Interviewer: The target is bacterial selenoprotein B glycine/betaine/sarcosine/D-proline reductase: MGKFKRLKNQTLAKVYTKIPSLVDLYAKGAELVVNTTTPFSPLNKPLERCRLVLVTTGGIHAIDQKPFDMSDKKGDPSYRELPSDIGVEQLTITHDYYNHADALADPNLVLPIEPLRQLLHQGMIGSIGPRFFSFMGHVLGEHLKTLTDTTAPEVAAALIADEVDAAFLTPT

The starting minibinder is: MKLKDGEFVVLILSADPEEGIAYLAVYDKEKDKFKIHQTPLSQFPFLSSKKKLTAEQYLKMLEKAAAGEPVSYD

Predicted complex (target, then binder):
């Protein structure tokens, strides 16, 4: 079993080098819209009157929260809710699919809480919403459908309920 | 889900720097569900950088996004 598993892994590594991104390969099984530009529309009010939050796919979570599931090779479509006043020292990362040593040393790299607080203090944004959201960002197979049908809509509904004007999204 | 006129909900799912693509979940108001969008990664230059940005750089990106312009920090 171990020798066979090692040989399979070496072969899979070569195949992954030649295959498009995991999201692009799976997107054929979901409804896909191809854009040449961003699908955003302008905000209807100035930033100094907007309520902003952060959303990340960097696998960040509070030290006391359940880590994202690293045992499922298809990833984890779940999210974690973070209080927006959480201290950077209370954050950690569960994510096997990117080198997160720098982000673990400074979570602002993937969840720029301190820059956002600076903008609030300087009067450049109106307020920070009550909670941020974090996803793992590695999602394949049936989990992508769970993300699009369930967990992303739950986060969007929470943002609307919190009266958030814009969410600044930070990937891995 | 109920959105006010002009409201828009987008989540960035992942980025593929090798293919130059960002994948987004964008809310389709008519179908009342999220759809996967494929967008050039060049529309999100901050996605291809792993460096720490300053508050001023984030402000520039927010100002561009608020105006409906391509996001940039330079």
């Amino acid at each position: 079993m171990g020798k066979f598993k090692r040989l399979k892994n070496q072969t899979l590594a070569k195949v992954y080098t030649k295959i498009p991104s995991l999201v692009d390969l799976y997107a054929k099984g979901a409804e896909l819209v191809v854009n040449t530009t961003t699908p955003f529309s302008p905000l209807n009010k100035p930033l100094e009157r907007c309520r902003l939050v952060l959303v990340t796919t960097g696998g960040i979570h509070a030290i006391d929260q359940k880590p994202f599931d690293m045992s499922d090779k298809k990833g984890d479509p779940s999210y974690r809710e973070l209080p927006s006043d959480i201290g950077v020292e209370q954050l950690t990362i569960t994510h096997d699919y990117y080198n997160h040593a720098d982000a673990l040393a400074d979570p602002n790299l993937v969840l720029p809480i301190e820059p956002l607080r600076q903008l609030l203090h300087q009067g450049m944004i109106g307020s920070i919403g009550p909670r941020f959201f974090s996803f793992m960002g590695h999602v394949l197979g049936e989990h992508l459908k769970t993300l699009t049908d369930t967990t992303a809509p739950e986060v969007a509904a929470a943002l609307i309920a919190d009266e958030v004007d814009a969410a600044f999204l930070t990937p891995t | 889900m109920k959105l006010k006129d002009g409201e828009f909900v987008v989540l960035i799912l992942s980025a593929d720097p090798e293919e130059g693509i960002a994948y987004l979940a964008v809310y389709d108001k008519e179908k009342d569900k999220f759809k996967i969008h494929q967008t050039p990664l060049s529309q999100f230059p901050f996605l291809s950088s792993k460096k720490k940005l300053t508050a001023e750089q984030y402000l520039k990106m927010l100002e561009k996004a608020a105006a409906g312009e391509p996001v940039s920090y330079d």

All structures and outcomes here are computed, not measured.

The first step is Thr39→Asn/Leu47→Phe. Binder Thr39 hydrogen-bonds to target Asn35, and Leu47 touches target Pro171. Is this a gain in affinity?

Designer: No, predicted affinity drops. No reliable pose emerges, so contacts cannot explain why.

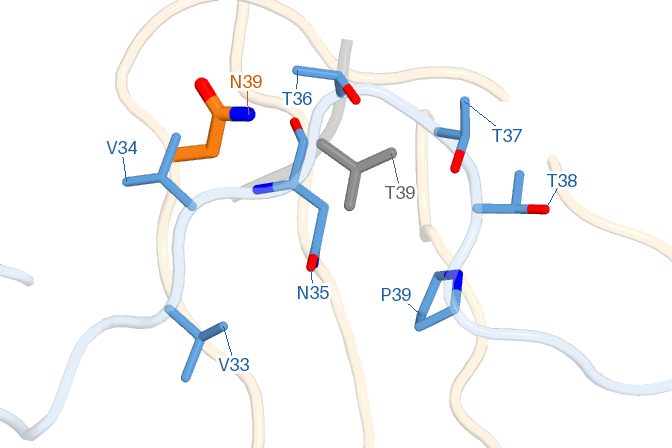
Thr39→Asn overlaid on the earlier pose near target Asn35, with the old side chain gray, the new orange and target residues blue. Throughout, dashed lines are the polar contacts of just the one model drawn; the text follows the consensus of the predictions, so the two can differ.

Interviewer: Is Lys2→Ile/Phe34→Val bad news for binding? Lys2 grazes target Ile160; Phe34 meets target Thr148, Ala152, Pro153 and Ala156.

Designer: No, the prediction is good news, and this becomes the current lead. The pose shifts: Ile2 reaches target Leu43, Val34 loses only target Ala156, and binder Met1 gains a backbone hydrogen bond to target Ala167. The binder's first strand may sit better this way.

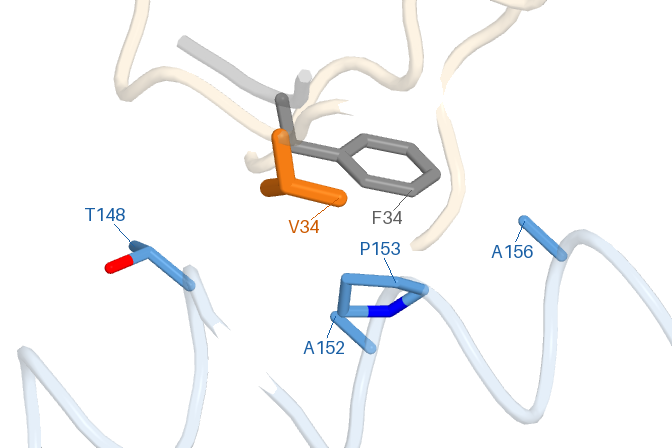
Phe34→Val beside target Thr148, Ala152, Pro153 and Ala156.

Interviewer: Does Leu11→Ile/Lys29→Arg/Gly68→Glu undermine the current lead? Leu11 contacts target Phe135 and Leu147, Lys29 meets target Ile160, and Gly68 skims target Phe40 and Pro42.

Designer: Yes, predicted binding suffers badly, with no dependable pose. Altered branching or lost glycine flexibility could be responsible.

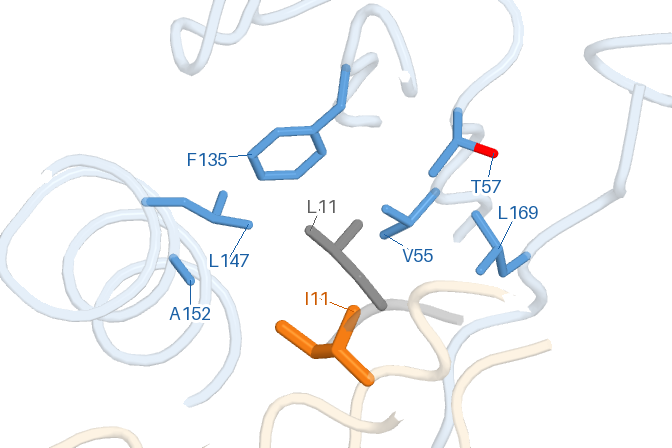
Leu11→Ile near target Phe135 and Leu147.

Interviewer: Does Val10→Met/Ala66→Phe raise affinity? Val10 touches target Val155; Ala66, on the binder's helix, sits against target Leu43 and Leu47.

Designer: No, computed affinity falls sharply, and placement is uncertain. Either larger side chain may crowd its site.

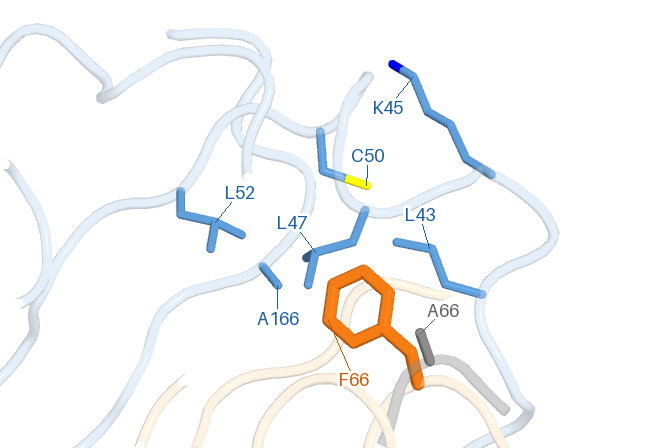
Ala66→Phe near target Leu43 and Leu47.

Interviewer: Is Met1→Tyr/Leu13→Asn/Tyr27→Val bad news? Met1 engages target Ala167 and Leu169, Leu13 target Leu147, and Tyr27 target Pro153 and Ala156.

Designer: Yes, very bad for predicted binding, with no convincing pose. Putting polar asparagine against a leucine is one plausible cost.

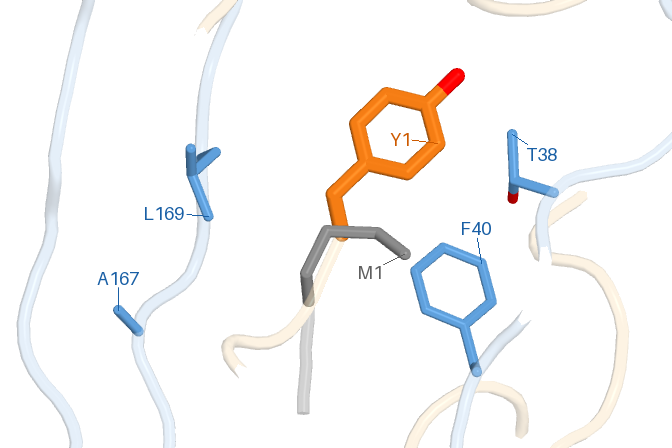
Met1→Tyr near target Ala167 and Leu169.

Interviewer: Does Leu3→Phe/Ser14→Glu/Ser48→Arg undermine what already works? Leu3 lies against target Leu159 and Val164 through Ala166; neither serine makes lasting contact.

Designer: No, it builds on it in the predictions and is carried forward. Phe3 keeps those partners, while Glu14 and Arg48 find no stable ones. Binder Val9 and Thr39 gain packing against target Pro39 and Asn35, respectively, but the contacts single out no mutation.

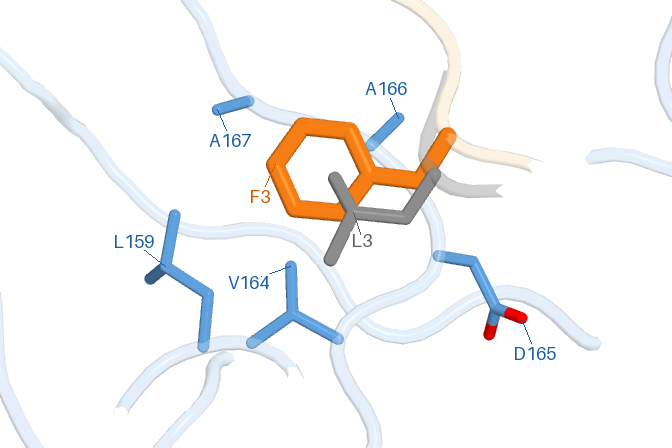
Leu3→Phe beside target Leu159, Val164, Asp165 and Ala166.

Interviewer: Does Leu24→Lys/Phe44→Trp/Ala66→Met improve affinity? The original residues touch target Pro39, Thr38 and Leu43, respectively.

Designer: No, predicted affinity plunges, leaving no trustworthy pose. Charge beside the proline or extra bulk may be to blame.

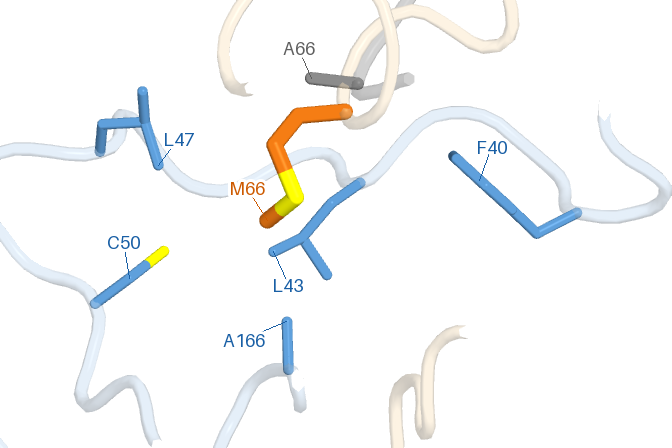
Ala66→Met near target Leu43 and Leu47.

Interviewer: Is Glu19→Gln/Ala55→Tyr/Tyr58→Ile bad news? Glu19 has no regular partner. Ala55 meets target Pro115, Gln118 and Leu119; Tyr58 meets target Pro112, Pro115 and Phe168.

Designer: Yes, modelled binding weakens. Tyr55 trades target Pro115 for Gln122, and Ile58 adds target Leu119. Perhaps an aromatic ring fits this patch better from position 58 than from 55.

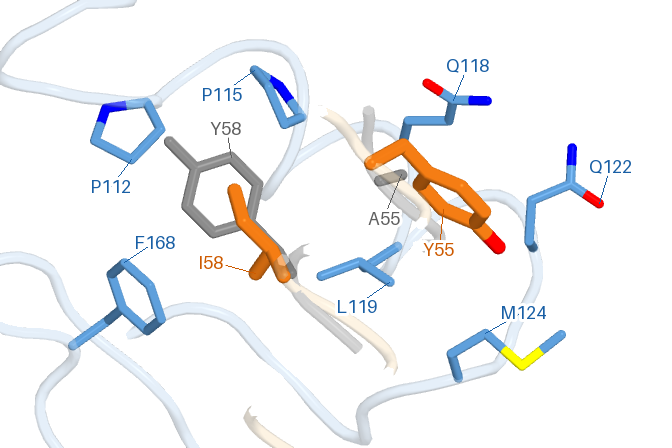
Tyr58→Ile/Ala55→Tyr against target Pro115, Leu119, Gln122 and Phe168.

Interviewer: Does Val10→Tyr/Gln43→Arg/Lys50→Phe undermine the current lead? Val10 contacts target Val155, Gln43 target Thr37 and Thr38, and Lys50 hydrogen-bonds to target Thr172's backbone.

Designer: Yes, severely, and the prediction gives no settled pose. Phenylalanine's side chain cannot make that hydrogen bond, and tyrosine may be oversized.

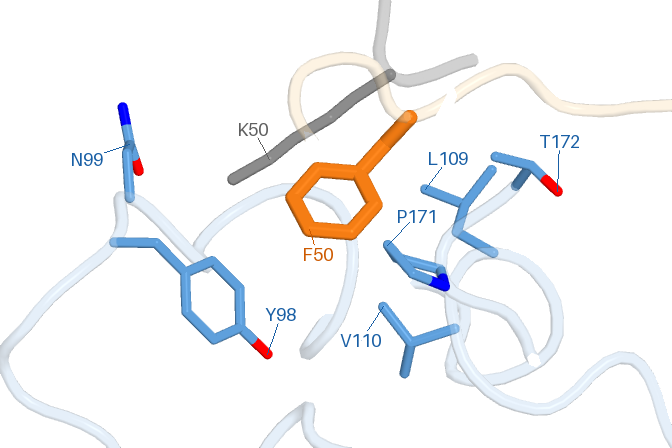
Lys50→Phe near target Pro171 and Thr172.

Interviewer: Is Ile2→Lys/Val10→Ile/Glu63→Lys a gain in affinity? Ile2 touches target Leu43, Val10 target Val155, and Glu63 brushes target Leu47.

Designer: No, expected affinity declines. The pose moves, Lys2 and Lys63 make only glancing contacts, and binder Phe3 loses packing, although Ile10 adds target Ala152 and Ala156. A loosened first strand may explain it.

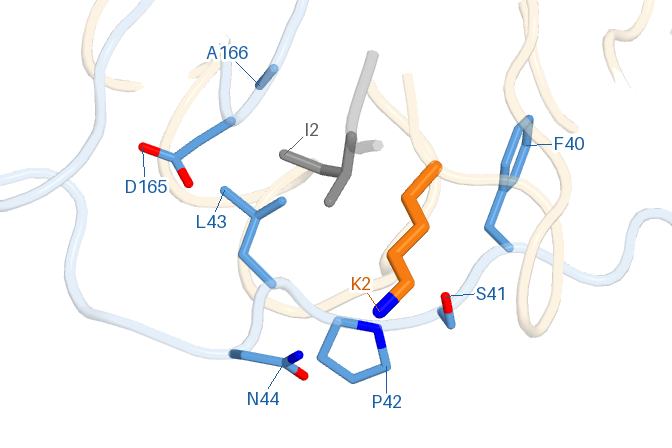
Ile2→Lys near target Ser41, Pro42 and Leu43.

Interviewer: Is Ile2→Met/Ile21→Thr bad news? Ile2 rests on target Leu43; Ile21 has no consistent contact.

Designer: Neither good nor bad: predicted binding is similar, so the current lead stays. Met2 keeps target Leu43 and Thr21 remains unengaged, suggesting another hydrophobic residue can serve at position 2.

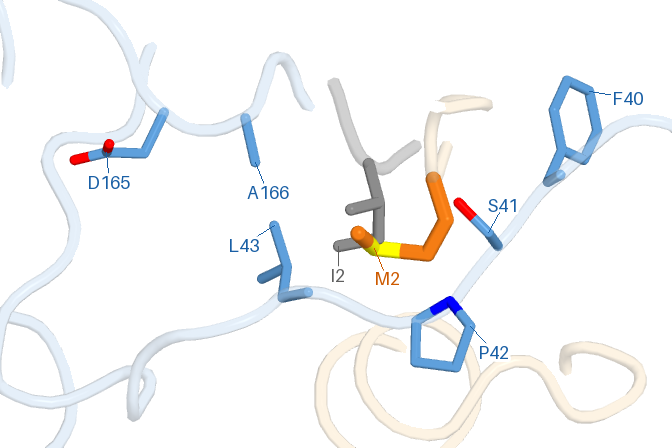
Ile2→Met beside target Leu43.

Interviewer: Does Gln43→Tyr/Phe46→Tyr/Ala55→Leu undermine the interface? Gln43 touches target Thr37 and Thr38, Phe46 grazes target Leu169 and Pro171, and Ala55 meets target Pro115, Gln118 and Leu119.

Designer: No, it strengthens predicted binding and becomes the current lead. Tyr43 adds target Pro39 and Phe40, Tyr46 reaches target Phe168, and Leu55 keeps alanine's partners. The tyrosines also hydrogen-bond to the target backbone at Thr38 and Leu169, respectively, so combining a ring with a hydroxyl probably helps.

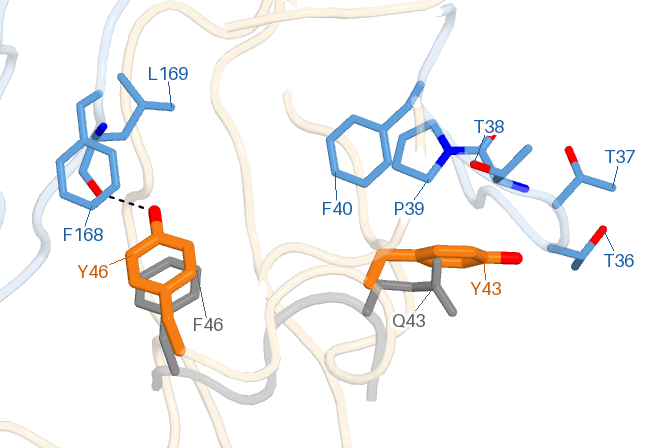
Gln43→Tyr/Phe46→Tyr beside target Thr38, Pro39, Phe168 and Leu169.

Interviewer: Does Ile12→Val/Thr39→Asp increase affinity? Ile12's side chain meets target Leu169 and Pro171; Thr39 hydrogen-bonds to target Asn35 and touches its Pro39.

Designer: No, computed affinity drops steeply. In a shifted pose, Val12 loses target Pro171, while Asp39 leaves target Pro39 and adds a hydrogen bond to target Thr38. Lost nonpolar packing may outweigh that bond.

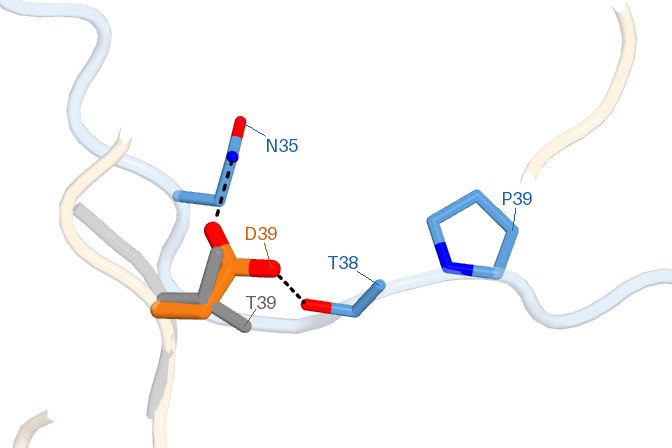
Thr39→Asp among target Asn35, Thr38 and Pro39.

Interviewer: Is Tyr23→Ala/Leu55→Gln/Val71→Ile bad news? Tyr23 touches target Leu22, Leu55 target Pro115, Gln118 and Leu119, and Val71 target Phe40.

Designer: No, it is good news for predicted binding, and all three are kept. Ala23 adds target Ile19, Gln55 exchanges target Pro115 for a hydrogen bond to Gln122, and Ile71 retains target Phe40. Binder Glu14 now meets target Ile19, and binder Asp16 hydrogen-bonds to target Thr17 and Lys18. Removing the ring may let that target loop approach.

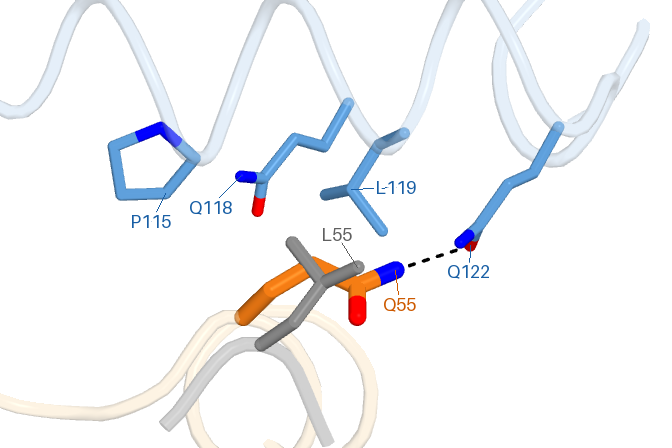
Leu55→Gln beside target Gln118, Leu119 and Gln122.

Interviewer: Does Tyr27→Leu/Lys35→Arg/Thr39→Asp undermine the current lead? Tyr27 touches target Ala156, Lys35 forms a salt bridge with target Glu31, and Thr39 engages target Asn35 and Pro39.

Designer: Yes, modelled binding is far weaker, with no reliable placement. Another setback involving Thr39 suggests its compact, neutral side chain matters, though it never changes alone.

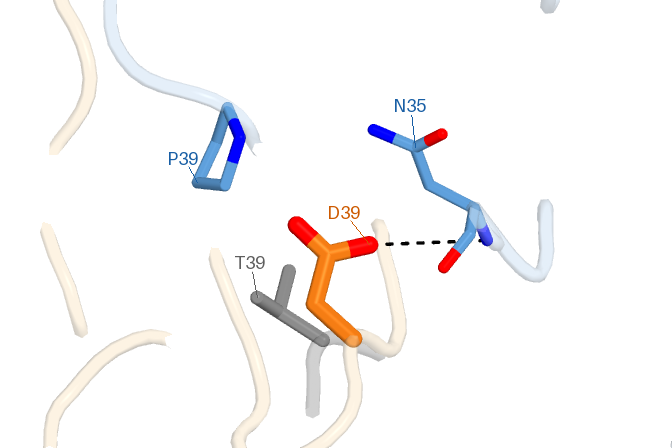
Thr39→Asp near target Asn35 and Pro39.

Interviewer: Is Gln38→Ser/Leu47→Met a gain in affinity? Gln38 touches target Leu22, Leu32 and Val34 and hydrogen-bonds to its Tyr26; binder Leu47 meets target Pro171.

Designer: No, predicted affinity decreases. Met47 keeps its partner and Ser38 preserves the backbone pairing, but serine loses target Leu22, Tyr26 and Leu32, probably because it is too short.

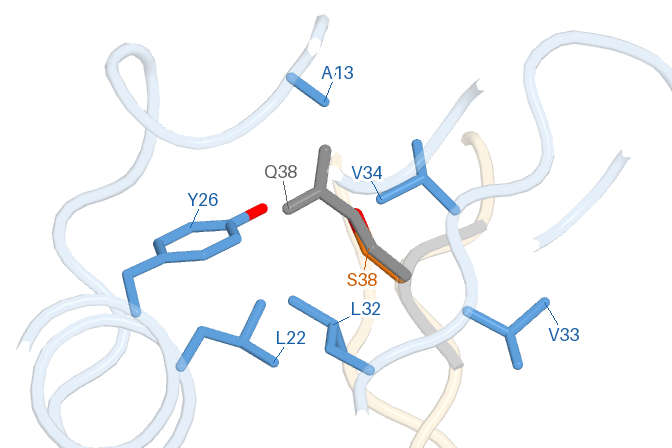
Gln38→Ser near target Leu22, Tyr26, Leu32 and Val34.

Interviewer: Is His37→Tyr/Leu62→His/Gly68→Ala bad news? His37 touches target Val33 and hydrogen-bonds to its Asn35, Leu62 meets target Leu47 and Leu52, and Gly68 skims target Pro42.

Designer: Yes, predicted binding is much worse, and the pose is unresolved. Polar histidine among leucines is one possible cause.

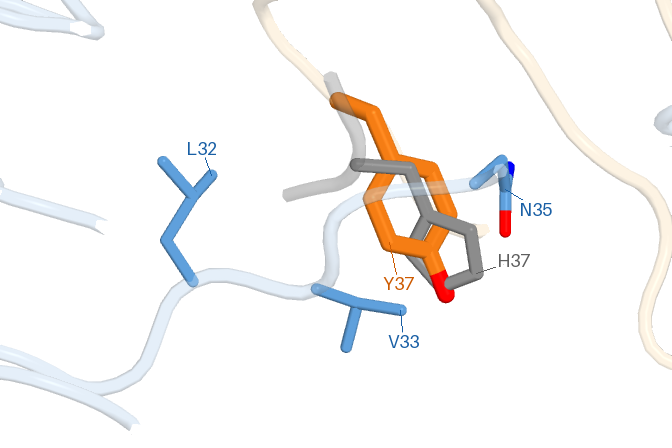
His37→Tyr overlaid on the earlier pose near target Leu32, Val33 and Asn35.

Interviewer: Which design is best overall?

Designer: The current lead, predicted to bind far better than the start. It carries Lys2→Ile/Leu3→Phe/Ser14→Glu/Tyr23→Ala/Phe34→Val/Gln43→Tyr/Phe46→Tyr/Ser48→Arg/Ala55→Gln/Val71→Ile.

Its sequence is: MIFKDGEFVVLILEADPEEGIAALAVYDKEKDKVKIHQTPLSYFPYLRSKKKLTQEQYLKMLEKAAAGEPISYD

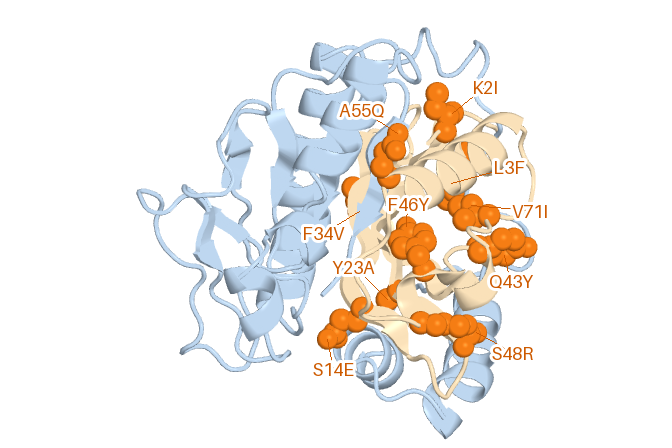
The final complex, with the target pale blue, the binder pale orange and side chains differing from the start as orange spheres.

Interviewer: What does this target want from a binder?

Designer: The predictions favor broad hydrophobic packing supported by hydrogen bonds, though grouped mutations make each preference an inference. One binder strand pairs with the target backbone at Val33 and Asn35, with a long polar Gln38 and a compact Thr39 supplied by the binder. Nonpolar binder residues 10 through 13 cover target Val155, Phe135, Leu169 and Leu147, while binder Tyr58 and Leu62 cover target Phe168, Leu47 and Leu52.

On the binder, they also favor a hydrophobic residue at 2, tyrosines reaching the target backbone from 43 and 46, small side chains at 23 and 34, and glutamine at 55. They argue against enlarging Val10 or Ala66, shortening Gln38, replacing Thr39, or putting polar groups at the binder's leucines 13, 24 and 62.